Scientist: The target is a bacterial DUF1858 domain-containing protein: MTEAEIRGSTTIVELLKRYPDGRAARLMSDLNWACAHCGGAFHEPLTMAAKRHARDPMAVLHAFRALEQGGPSPDQVEAARRMVE

The starting minibinder is: NFLDLLPPEEDLKVIALMIDITMDILEYLLNRSSSSRSRRRITRIIYRILDIIMRDYERTMARMQ

In silico complex, binder last:
Amino acid sequence: MTEAEIRGSTTIVELLKRYPDGRAARLMSDLNWACAHCGGAFHEPLTMAAKRHARDPMAVLHAFRALEQGGPSPDQVEAARRMVE
Amino acid sequence: NFLDLLPPEEDLKVIALMIDITMDILEYLLNRSSSSRSRRRITRIIYRILDIIMRDYERTMARMQ
Repeated sequence: MTEAEIRGSTTIVELLKRYPDGRAARLMSDLNWACAHCGGAFHEPLTMAAKRHARDPMAVLHAFRALEQGGPSPDQVEAARRMVE
Repeated sequence: NFLDLLPPEEDLKVIALMIDITMDILEYLLNRSSSSRSRRRITRIIYRILDIIMRDYERTMARMQ
């Protein structure tokens, strides 16, 4: 059965557990998200993590959703990397 | 504050629901938008709503310590 779609409230730890092959961790690395102080950050909702990193939460959400379909594309990664003023 | 009356686990479920509803509504608006100006406007609305929700999130996490 296909798993539920990633939501804005999906936490960082849920993403890491959902993709044990490391694709979520690699995407976080591609976005320059270093989790050096990870305790509370692992329980943080995805969209809050995106805002904390000054990113567009919708672009980040779309990039992580694409992991299930073999993405994200380079354009999706770039949209998620871009800082919001 | 009403959320202070609930167990912390239930407060987190309400917070998750508010985030998910917010993103669903704003994704709908984004899909009807074709300009970078509209997208920036939508992003700022998301930020303002997340700022409000994050305050409740942080208070809830503090109660769990």

Colleague: The structures and binding effects discussed here are all computed predictions, not measurements.

Scientist: In the first trial, is binding gained or reduced with M23L and E27D?

Colleague: Sharply reduced, the predictions say. Binder M23 lies against target T47, P57, M58 and L61; leucine gains G8 but loses P57 and L61. Shortening binder E27 removes its hydrogen bond to target H62 and salt bridge to R65. Reach may matter at either position.

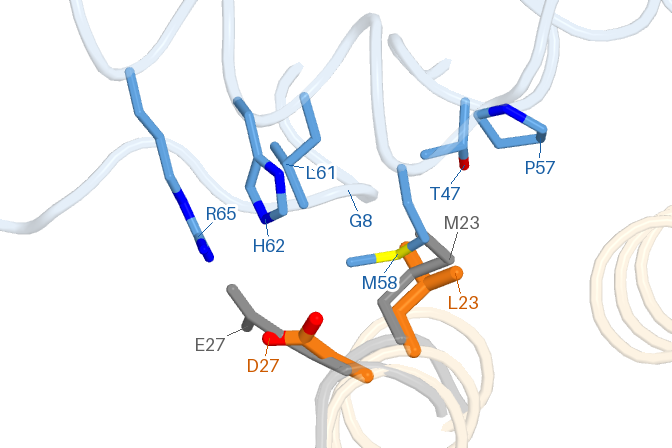
M23L and E27D near target M58, H62 and R65, with old side chains gray, new ones orange and target residues blue. Each close-up shows one of several predicted models, with close polar atoms joined by dashes; the text follows the consensus of the predictions, so the two can differ.

Scientist: Does I19S reduce binding to the target?

Colleague: Yes, predicted binding falls steeply. The isoleucine rests on target G8, S9 and P45, whereas serine only hydrogen-bonds to target T47. That bond probably cannot replace the nonpolar packing.

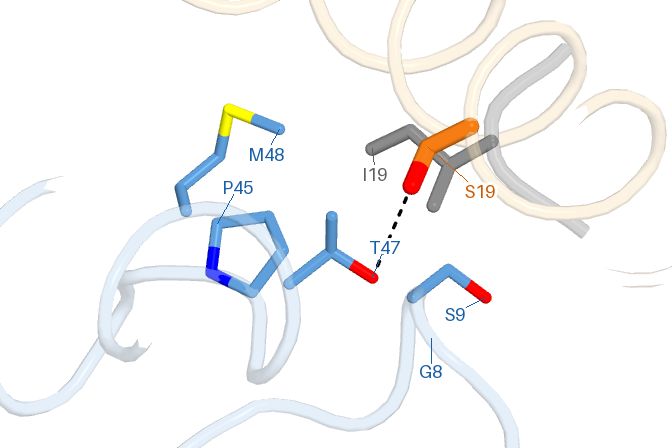
I19S beside target G8, S9, P45 and T47.

Scientist: If we swap in R39I, does the binder hold on any differently?

Colleague: Yes, it is predicted to lose much of its hold, with no reliable bound arrangement. Binder R39 has no stable target contact, so the contacts don't explain this.

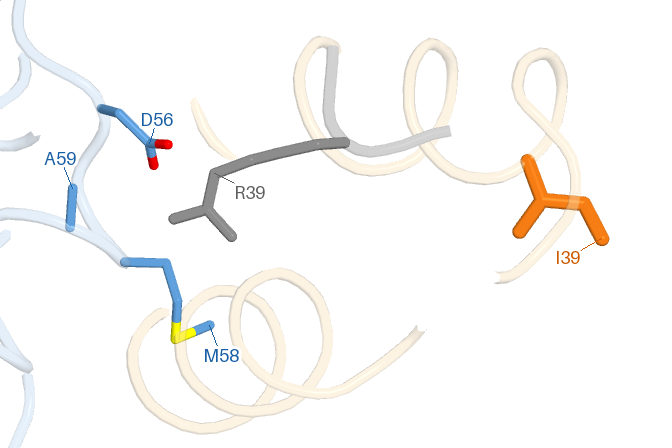
R39I overlaid on the parent's pose, near target D56, M58 and A59.

Scientist: Does L50D undermine what the parent, our best design so far, does well?

Colleague: Yes, severely, in the predictions. The leucine sits against target T47, K51 and P57, and the variant cannot be confidently placed. Burying a carboxylate there is probably costly, even near a lysine.

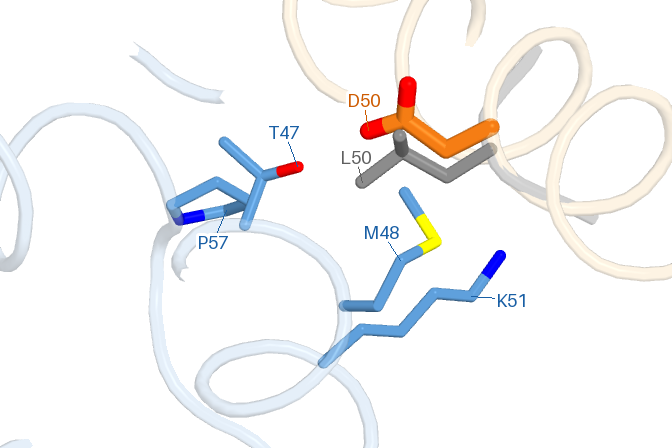
L50D among target T47, M48, K51 and P57.

Scientist: Is binding gained or reduced with E27Y?

Colleague: Predicted binding is greatly reduced. Tyrosine still touches target M58 but loses the polar links to H62 and R65, while binder M23 slips off target L61. Nothing appears to compensate.

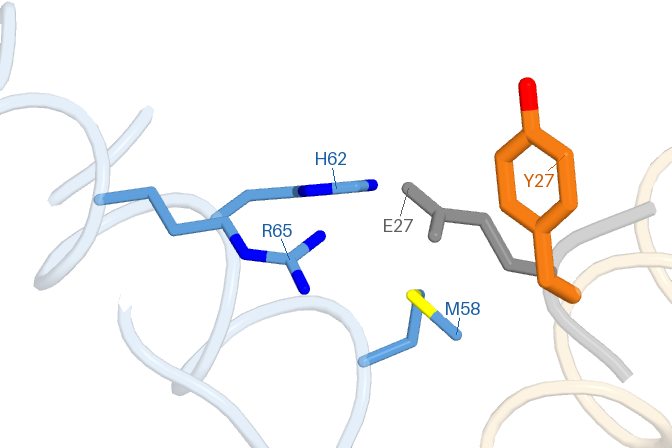
E27Y beside target M58, H62 and R65.

Scientist: Does I19K reduce binding?

Colleague: Yes, modelled binding drops heavily, and the binder's placement becomes uncertain. Like serine, lysine seems a poor substitute for a branched hydrocarbon against target G8, S9 and P45.

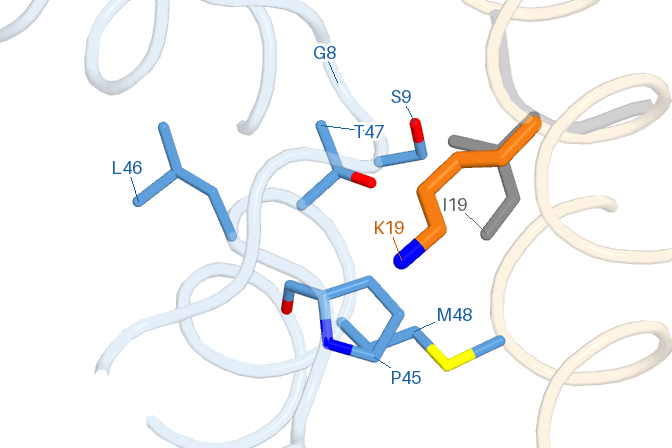
I19K overlaid on the parent's pose, near target G8, S9 and P45.

Scientist: With A16G and D20E, does the binder hold on any differently?

Colleague: Yes, its expected hold is far weaker. Binder position 16 grazes target S9 either way, and glutamate keeps aspartate's links to target R7 and S9. However, binder E27 loses target H62 and R65, and binder L50 loses target P57. The longer acid might shift the binder, or glycine might loosen its helix.

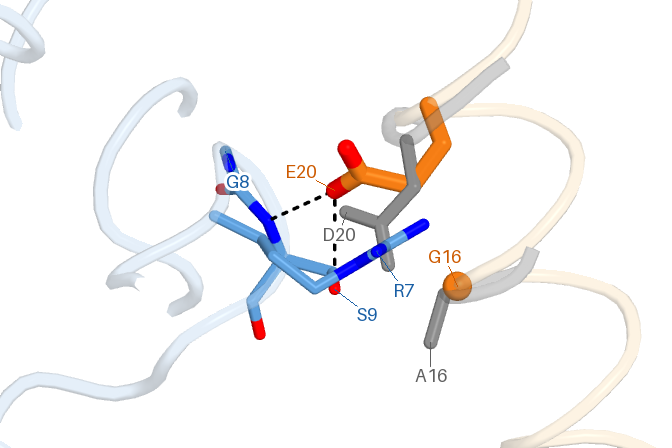
A16G and D20E beside target R7, G8 and S9.

Scientist: Do D20W and Y47W undermine what the parent does well?

Colleague: Yes, predicted binding is much poorer, with no dependable pose. Tryptophan cannot reproduce binder D20's salt bridge to target R7, and may crowd the spot where binder Y47 meets target K51, P57 and V84. Either edit could be responsible.

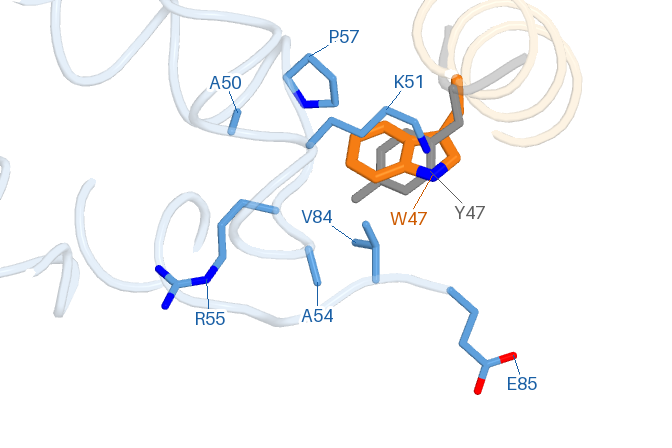
Y47W among target K51, R55, P57 and V84.

Scientist: Is binding gained or reduced with A16F?

Colleague: Neither; predicted binding is about unchanged, so the parent stays. Alanine only brushes target S9, while phenylalanine covers S9, T11 and P45. Losses may offset that: binder M23 leaves target L61, and binder Y57 loses its hydrogen bond to the target's H43 backbone.

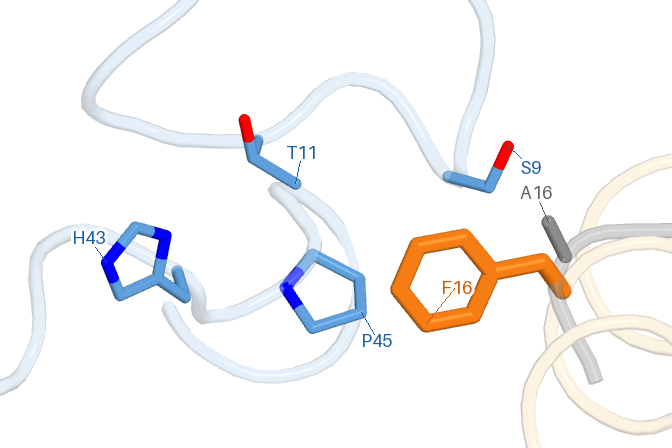
A16F near target S9, T11, H43 and P45.

Scientist: Does L26Y reduce binding to the target?

Colleague: No, it increases predicted binding, and this variant becomes the parent. Leucine scarcely reaches target M58; tyrosine lies against D56 and M58 and hydrogen-bonds to D56. A ring tipped with a hydroxyl plausibly suits this mix of acid and nonpolar surface. Binder M23 loses target L61, and binder E27 loses target H62 and R65, so those contacts are evidently not indispensable.

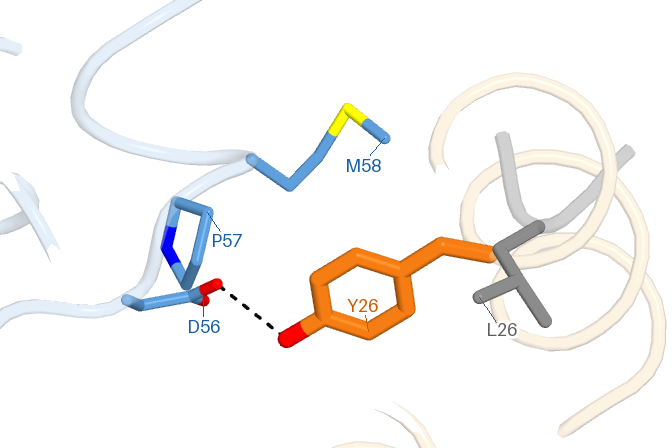
L26Y beside target D56, P57 and M58.

Scientist: If we put Y26K and L50R into this parent, does it hold on any differently?

Colleague: Yes, its computed hold is much weaker, and no clear binding mode emerges. Lysine removes the ring against target D56 and M58, while arginine brings positive charge toward target K51. Either could hurt.

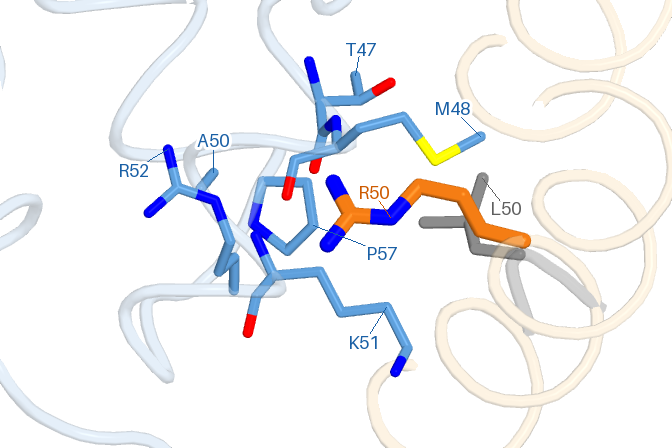
L50R overlaid on the parent's pose, near target T47, K51 and P57.

Scientist: Do D20I and L50F undermine the parent?

Colleague: Yes, predicted binding suffers greatly, leaving the pose in doubt. Isoleucine cannot make the aspartate's polar bonds to target R7, G8 and S9. Phenylalanine may be too bulky where leucine meets target K51 and P57, though this trial cannot separate the effects.

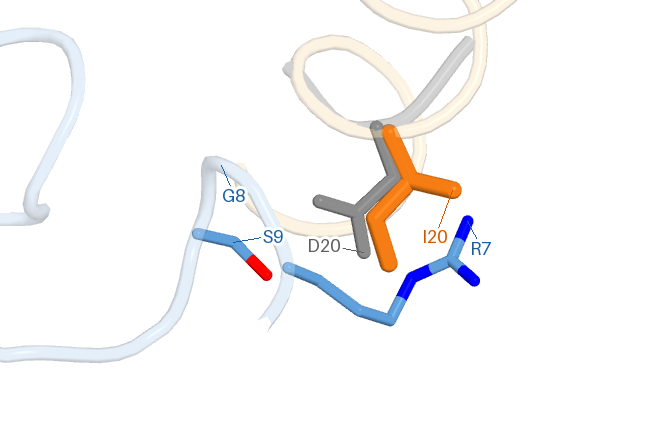
D20I overlaid on the parent's pose, beside target R7, G8 and S9.

Scientist: Is binding gained or reduced with D24S and E27P?

Colleague: Strongly reduced, by prediction. Binder position 24 has no lasting target contact before or after, and position 27 still touches target M58. Despite some new contacts on the second helix, binder Y26 loses its hydrogen bond to target D56, and binder L30 leaves target M58. Proline may distort the first helix, but serine could contribute too.

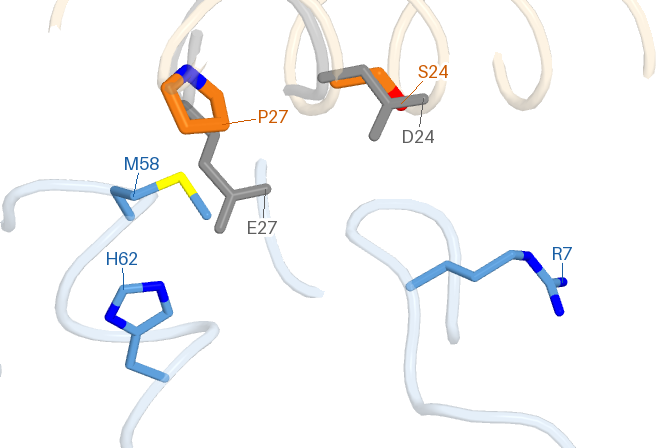
D24S and E27P near target R7, M58 and H62.

Scientist: Do M23I and E27L reduce binding?

Colleague: Yes, the predicted loss is large, with no trustworthy placement. In the parent, binder M23 spans target T47, P57 and M58, and binder E27 touches that same M58. Branched side chains may fit less well, but neither edit is tested alone.

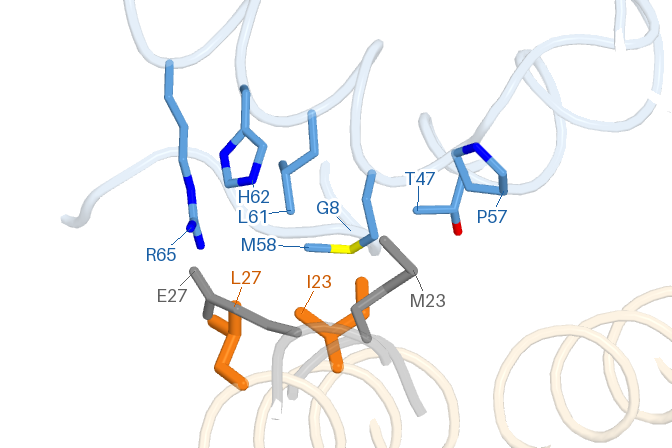
M23I and E27L near target T47, P57, M58 and H62.

Scientist: If we swap in T43R and Y47G, does the binder hold on any differently?

Colleague: Yes, it is predicted to hold on better, and both edits carry forward. The threonine only skims target V84, whereas arginine forms a salt bridge with target D56. Glycine gives up tyrosine's contacts with target R55, P57 and V84, and trades packing on K51 for a backbone hydrogen bond. Binder L50 regains target T47 as binder M23 loses it. Charge pairing, a closer approach without the ring, or both may explain the gain.

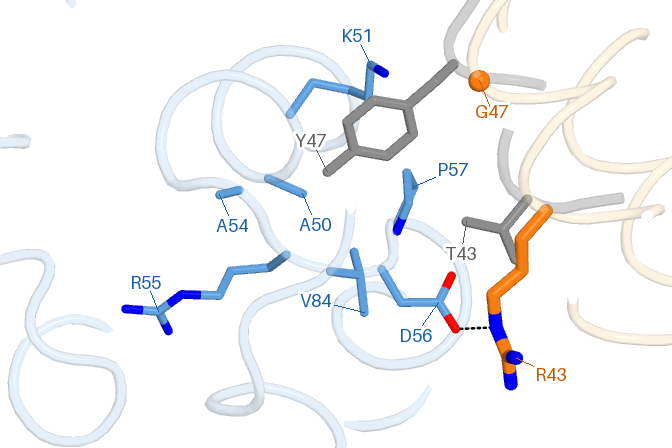
T43R and Y47G among target K51, D56, P57 and V84.

Scientist: Does Y57F undermine what this parent does well?

Colleague: No, it roughly keeps pace in the predictions, and the parent stays. Removing the hydroxyl costs the hydrogen bond to the target's H43 backbone, but the ring remains on target P45 and M48 and adds E44. Packing seems to matter more than that bond.

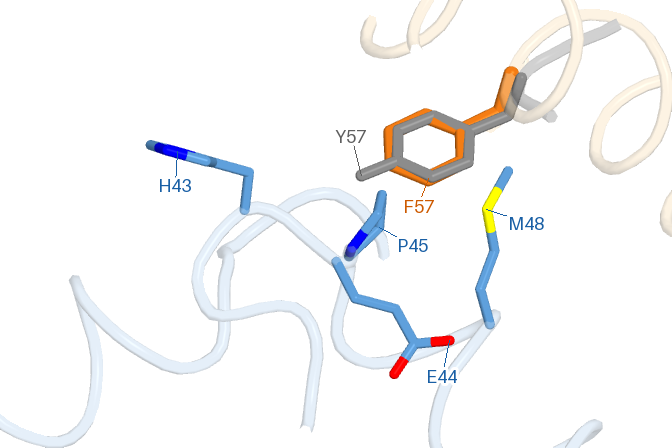
Y57F beside target H43, E44, P45 and M48.

Scientist: Which design comes out best overall?

Colleague: The one carrying L26Y, T43R and Y47G, with a confidently modelled interface and far better predicted binding than the start: NFLDLLPPEEDLKVIALMIDITMDIYEYLLNRSSSSRSRRRIRRIIGRILDIIMRDYERTMARMQ

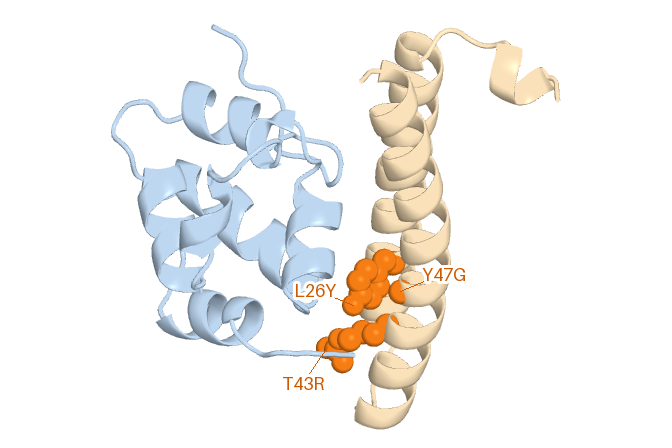
The final complex, with the target pale blue, the binder pale orange and side chains differing from the start as orange spheres.

Scientist: What does this target want from a binder?

Colleague: The predictions favor nonpolar side chains at binder I19, against target G8, S9 and P45, and at binder L50, against target T47, K51 and P57. They also favor engaging target D56 from both helices, with tyrosine at binder position 26 and arginine at 43, the latter supported only alongside glycine at 47.

The best design also pairs binder D20 with target R7 and S9, and binder M23 with target P57 and M58. Keeping both looks prudent, although their replacements all come in paired edits. At binder position 57, either tyrosine or phenylalanine serves against target P45 and M48, while extra bulk at binder position 16 brings no clear gain.

On the binder, the predictions disfavor polar or charged residues at 19, charge at 50, isoleucine at 39, and every tested variant that replaces E27, including one that puts proline in the helix.